# Mutating a nanobody against ribosomal protein S12

The target was 40S ribosomal protein S12 from Piroplasmida, and the binder was a 114-residue nanobody. Every structure and every effect on binding described here was predicted by computation, not measured.

Target sequence: MAEDGSPEVINYMDEDEHVTDLSTAIQKVLLFSLSHGGLVRGLHEVAKALDSKTAQVCFLSKGCSEPAYVKLVQALCKEHSIPLIETDVDSKTLGQWSGLCKYDIEGKPRKIVGATSVAVKDFGEESEALVFLQKHISKLKK

Starting nanobody: DVQLQESGGGLVQAGGSLRLSCAASGSLVSMFFVGWWRQAPGKEREFVARINIIGGIDLADSVKGRFTISIDSAENTLALQMNRLKPEDTAVYYCFATWARTYWGQGTQVTVSS

Residues are numbered sequentially along each chain, not by an antibody numbering scheme.

The starting design met the target with all three CDR loops. In CDR1, F32 lay against the target's F123 and the helix carrying L130, Q134 and I137, a helix also touched by the binder's I53, I54 and W99. The rest of CDR2 faced the target's K53, H80 and S81, while A100 in CDR3 paired with the backbone of the target's F123 and G124. Each round mutated the working design, the best one so far, and was judged against it.

## Round 1: R50D

The binder's R50, in CDR2, hydrogen-bonded to the backbone of the target's K53 and H80 and rested against K53. In silico, R50D sharply lowered affinity for the target.

No reliable binding arrangement emerged. Aspartate is much shorter than arginine and cannot donate hydrogen bonds to backbone carbonyls, which probably cost the loop an anchor. R50 was kept.

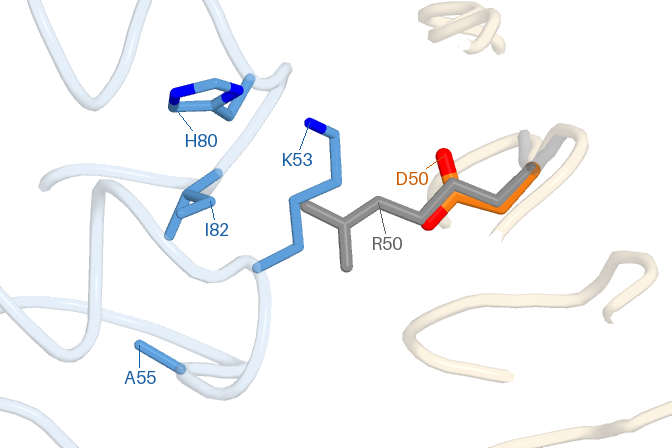
R50D overlaid on the earlier pose near target K53, A55, H80 and I82, with the old side chain gray, the new one orange and target residues blue. Each close-up shows one of several predicted models, with close polar atoms joined by dashes; the text counts only contacts that most of the models share.

## Round 2: F33N/A100W

F33, in CDR1, lay against the target's Q56, S81, I82 and P83. A100, besides its backbone bonds, touched the target's E125 and E126. Predicted binding under F33N/A100W was greatly improved, and this became the working design.

N33 hydrogen-bonded to the target's Q56, while W100 lay along target residues G124 to E126 without the backbone bonds. The nanobody shifted, bringing I54 onto the target's P83 and drawing F47 and R50 away from the target's K53. An amide may suit the polar Q56 better than a phenyl ring does, but the two mutations could not be credited separately.

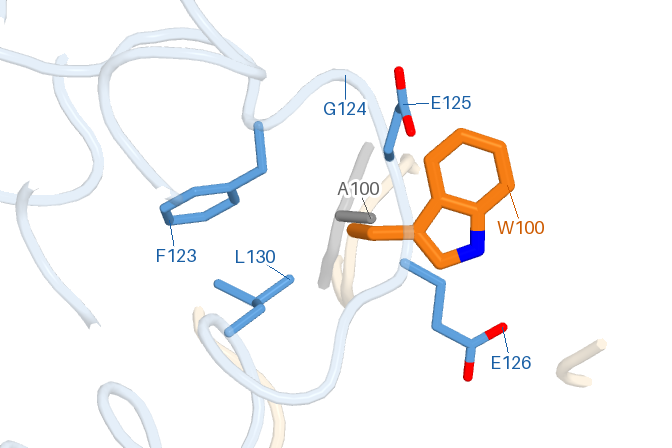
A100W beside target F123, G124, E125, E126 and L130.

## Round 3: F32Y

The binder's F32 now sat against the target's F123, L130 and Q134. With F32Y in place, computed binding fell steeply.

Tyrosine kept those neighbors, reached the target's I137 and hydrogen-bonded to the backbone of L130 and Q134, so the contacts alone did not explain the loss. Burying a hydroxyl in a largely nonpolar site may have cost more than the new bonds repaid. F32 stayed.

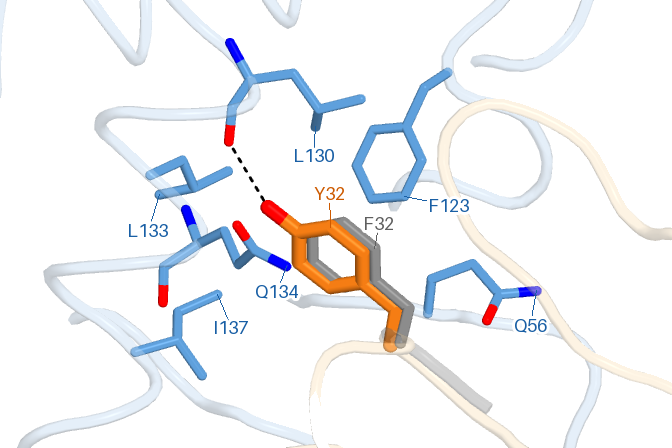
F32Y among target Q56, F123, L130, L133, Q134 and I137.

## Round 4: G56S/W99V

G56, in CDR2, only grazed the target's S81. W99, in CDR3, covered the target's E126, L130, V131 and Q134 and hydrogen-bonded to E126. The models indicated that G56S/W99V should reduce affinity considerably.

S56 remained peripheral, and V99 merely brushed the target. The pose moved, and new contacts from the binder's R50 and I54 did not compensate. Losing the broad indole ring was the likelier cause, though serine was not tested alone. Neither mutation was retained.

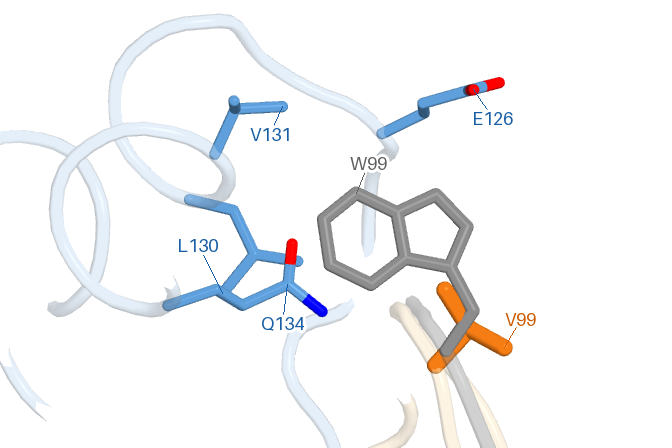
W99V facing target E126, L130, V131 and Q134.

## Round 5: I53L/W100A

The binder's I53, in CDR2, touched the target's I137, and W100 lay along the target's G124 to E126. Modelled binding under I53L/W100A was improved, and the pair entered the working design.

L53 reached the target's Q134 as well as I137, and the restored A100 recovered its backbone bonds to F123 and G124. The binder's I54 and T98 also regained the target's I137 and Q56, respectively. Leucine may fit the helix better, or alanine may let the backbones approach. Because position 100 was alanine again, the tryptophan of round 2 had evidently been dispensable.

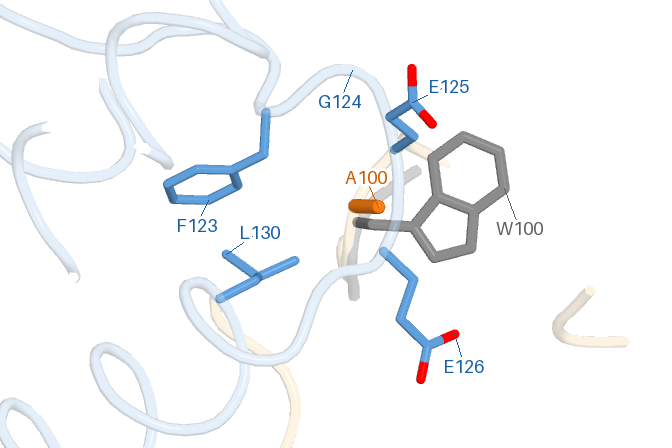
W100A next to target F123, G124, E125, E126 and L130.

## Round 6: L53Y/D58N

In CDR2, L53 rested on the target's Q134 and I137, and D58 on the target's K53. With L53Y/D58N in place, predicted binding dropped heavily, and the variant was discarded.

It could not be placed on the target with confidence. Tyrosine may have crowded the helix, and asparagine removed a negative charge beside a lysine; either could have been responsible.

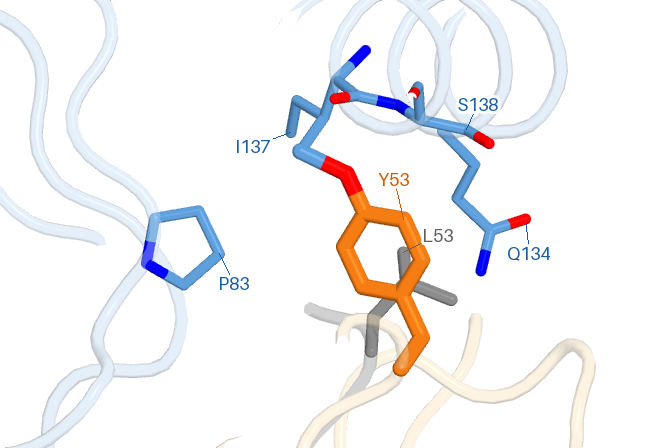
L53Y near target P83, Q134, I137 and S138.

## Round 7: W99F/R101T

Both mutations lay in CDR3, where W99 spanned the target's E126, L130, V131 and Q134, and R101 skirted its H36, D122 and G124. In silico, W99F/R101T lowered affinity by a wide margin.

F99 no longer reached the target's V131, and T101 stayed at the fringe. A smaller ring probably covered the helix less well, although losing arginine's charge near the target's D122 might also have mattered. The working design was unchanged.

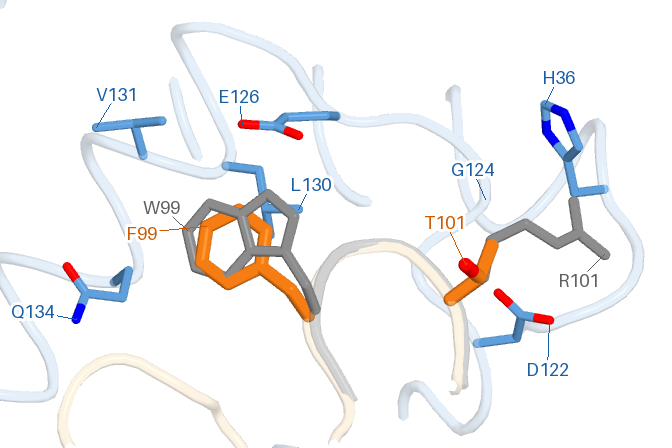
W99F/R101T with target H36, D122, G124, E126, L130, V131 and Q134.

## Round 8: D58A/W99N

The binder's D58 still leaned on the target's K53, and W99 on the surface around the target's L130. Computed binding under D58A/W99N was severely impaired.

Both new side chains made only glancing contact, though the binder's N33 settled against the target's Q56. Shortening two residues presumably left too little interface at either site. Both mutations were dropped.

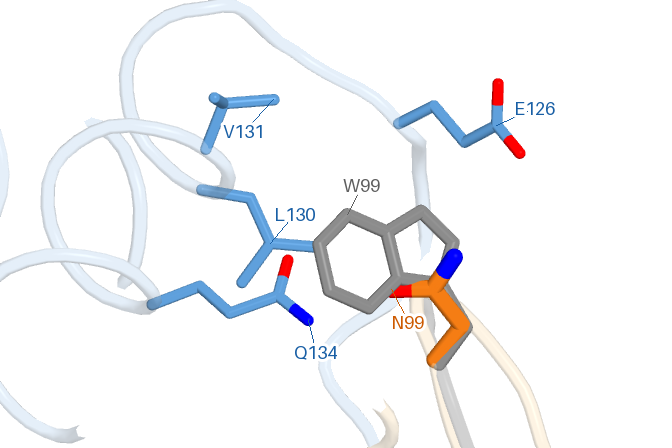
W99N opposite target E126, L130, V131 and Q134.

## Round 9: F32Y/I54F

F32 nestled among the target's F123, L130, Q134 and I137, while I54, in CDR2, touched its P83, I137 and L140. With F32Y/I54F in place, modelled binding fell a long way.

The prediction settled on no dependable pose. F32Y had already been damaging alone, so little could be concluded about phenylalanine at position 54. The original residues remained.

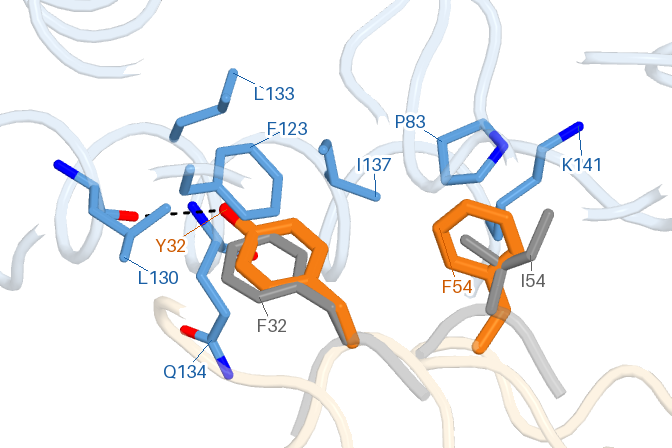
F32Y/I54F amid target P83, F123, L130, L133, Q134, I137 and K141.

## Round 10: F32T/R50K

F32 occupied the same site by the target's F123, and R50 at this stage hydrogen-bonded to the backbone of the target's H80. The calculation indicated that F32T/R50K should weaken affinity substantially, and the pair was set aside.

The placement of this variant was uncertain. Threonine offers much less nonpolar surface than phenylalanine, and lysine keeps arginine's charge but lacks its flat, hydrogen-bonding guanidinium group. Both losses may have contributed.

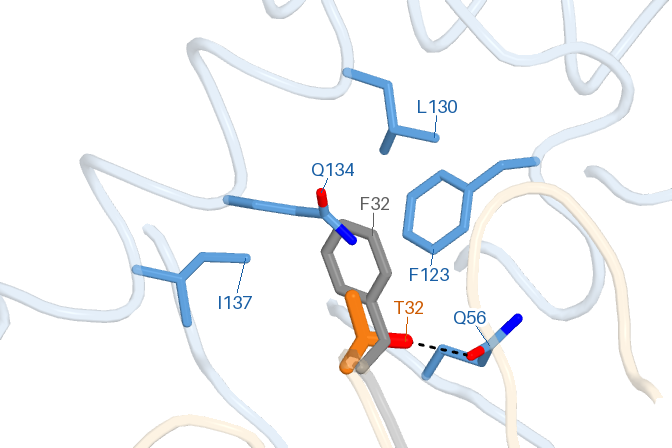
F32T beside target Q56, F123, L130, Q134 and I137.

## Round 11: N52Y/L53S

N52, in CDR2, hydrogen-bonded to the backbone of the target's S81, and its neighbor L53 lay on the target's Q134 and I137. Predicted binding under N52Y/L53S was strongly impaired.

Y52 bonded to the backbone of the target's H80 instead and covered S81 to P83, while S53 bonded to Q134 but left I137. The binder's R50 switched from H80 to the target's K53, D58 formed a salt bridge with that lysine, and I54 lost P83. The new polar contacts apparently could not offset the disturbed packing. Neither mutation was carried forward.

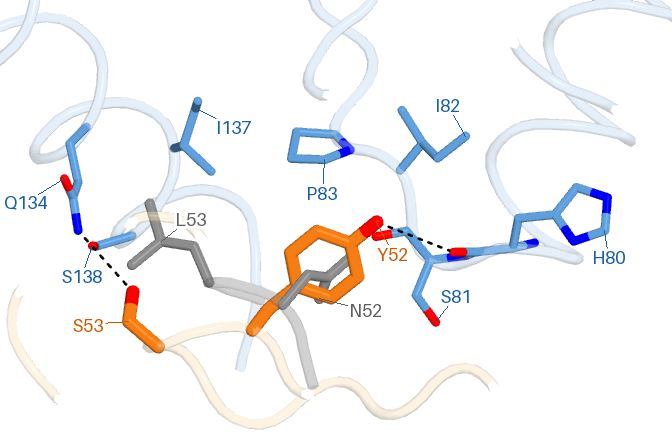
N52Y/L53S with target H80, S81, I82, P83, Q134, I137 and S138.

## Round 12: G56D

The binder's G56 sat at the rim of the interface, scarcely meeting the target's S81. With G56D in place, computed binding rose, and the mutation joined the working design.

D56 was no more engaged than glycine had been. Nearby, however, R50 regained its packing and backbone bond with the target's K53, and D58 formed a salt bridge to it. The benefit was probably indirect, perhaps through the shape or charge of CDR2.

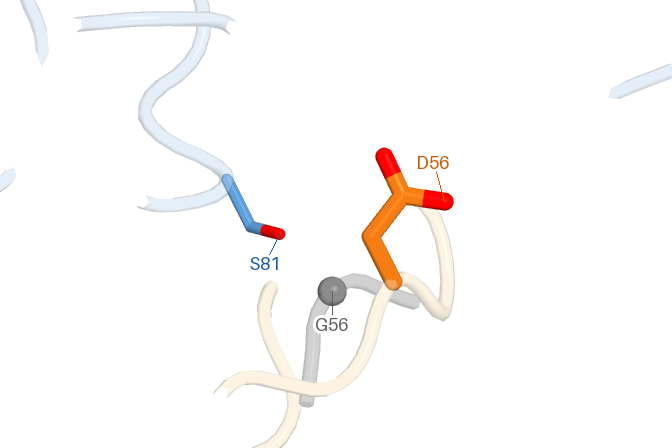
G56D near target S81.

## Round 13: F32V/L53Q

The binder's F32 and L53 shared the target's Q134 and I137, with F32 also touching F123 and L130. In silico, F32V/L53Q cut affinity deeply.

V32 lost the target's L130 and I137, Q53 lost Q134, and the binder's I54 slipped off P83. Added contacts from the binder's I57 and D58 did not make up for what was probably thinner nonpolar cover on the helix. F32 and L53 were kept.

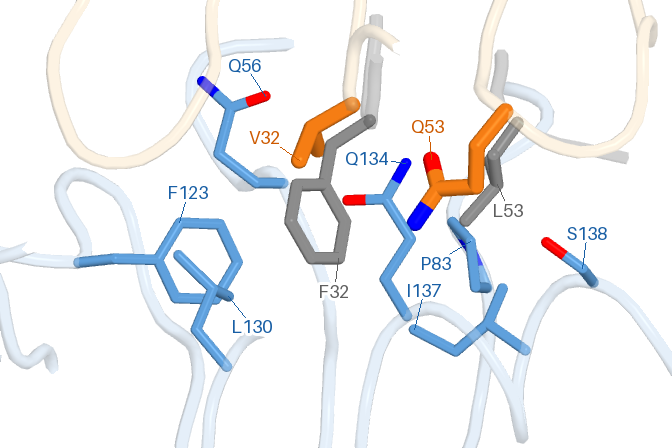
F32V/L53Q among target Q56, P83, F123, L130, Q134, I137 and S138.

## Round 14: R50V/L53R

R50 was again bonded to the backbone of the target's K53 and H80, and L53 lay against its Q134 and I137. Modelled binding under R50V/L53R was much poorer, so the working design stood.

No convincing complex was obtained. Valine cannot reproduce arginine's hydrogen bonds, and the new arginine would have brought a charge toward the target's nonpolar I137 and positive K141. Either might have unseated the loop.

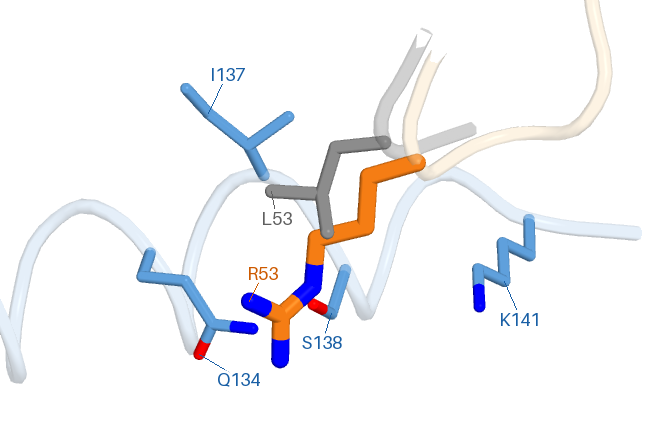
L53R overlaid on the earlier pose near target Q134, I137, S138 and K141.

## Round 15: L53N/D56P

Within CDR2, L53 contacted the target's Q134 and I137, whereas D56 hardly reached its S81. With L53N/D56P in place, predicted binding declined sharply.

The model gave no trustworthy orientation. Asparagine would be a poor partner for the target's I137, and proline may have distorted a loop that suited both glycine and aspartate. The pair was not adopted.

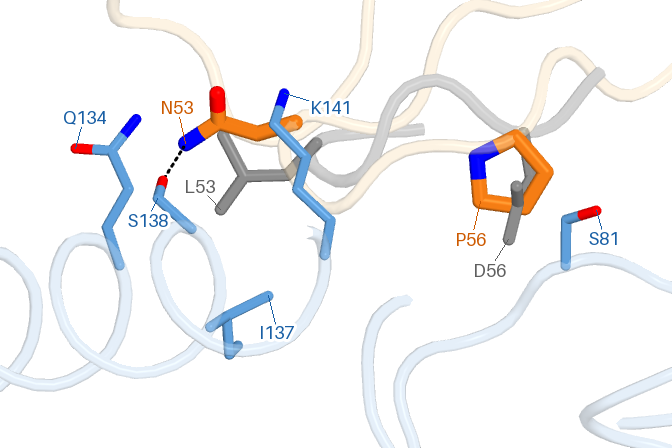
L53N/D56P with target S81, Q134, I137, S138 and K141.

## Round 16: D58G/A100D

The binder's D58 formed a salt bridge with the target's K53 and touched H80, while A100 paired with the backbone of the target's F123 and G124 beside E125 and E126. In silico, D58G/A100D greatly lowered affinity, and both mutations were rejected.

G58 lost the salt bridge, and the binder's I54 left the target's P83, although F32 and I57 picked up contacts. D100 kept alanine's contacts but put a negative charge next to the target's glutamates. The lost attraction and the added repulsion were both plausible causes.

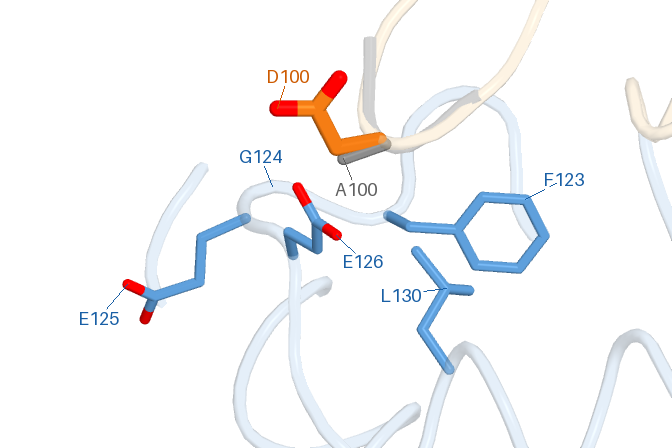
A100D alongside target F123, G124, E125, E126 and L130.

## The final design

The best design was that of round 12, which differed from the start by F33N/I53L/G56D. It was predicted to bind far better than the starting nanobody, with a confidently modelled interface.

Final nanobody: DVQLQESGGGLVQAGGSLRLSCAASGSLVSMFNVGWWRQAPGKEREFVARINLIGDIDLADSVKGRFTISIDSAENTLALQMNRLKPEDTAVYYCFATWARTYWGQGTQVTVSS

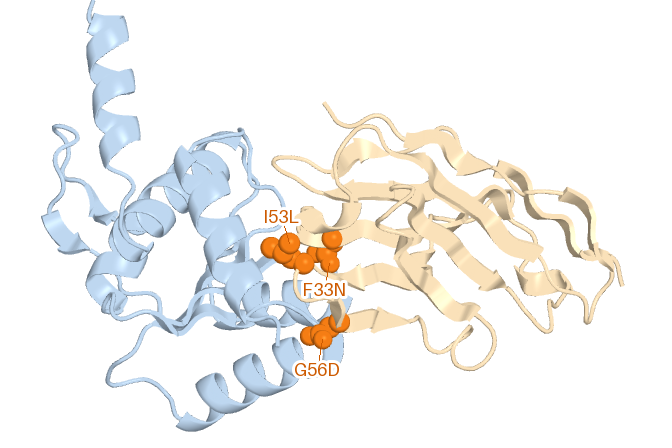
The whole final complex, with the target pale blue, the binder pale orange and the side chains that differ from the start as orange spheres.

## What this target wants from a binder

The predictions favored nonpolar cover on the target's helix from L130 to L140, supplied by the binder's F32, L53, I54 and W99. Position 32 did best as phenylalanine, and even an added hydroxyl was costly. Position 53 favored a medium-sized aliphatic side chain and position 99 a large indole, although their replacements always came with a second mutation.

Around that core, the models favored specific polar partners: the binder's R50 for the backbone of the target's K53 and H80, N52 for the backbone of S81, N33 for Q56, and D58 for the charge of K53. Aspartate at binder position 56 helped with little direct contact, and alanine at 100 allowed backbone pairing beside the target's acidic loop.

The predictions argued against replacing R50, shrinking F32 or W99, making position 53 polar or bulky and, less certainly, removing the charge at 58 or adding a negative one at 100. New hydrogen bonds were not enough to make a design better when they came at the expense of the nonpolar core.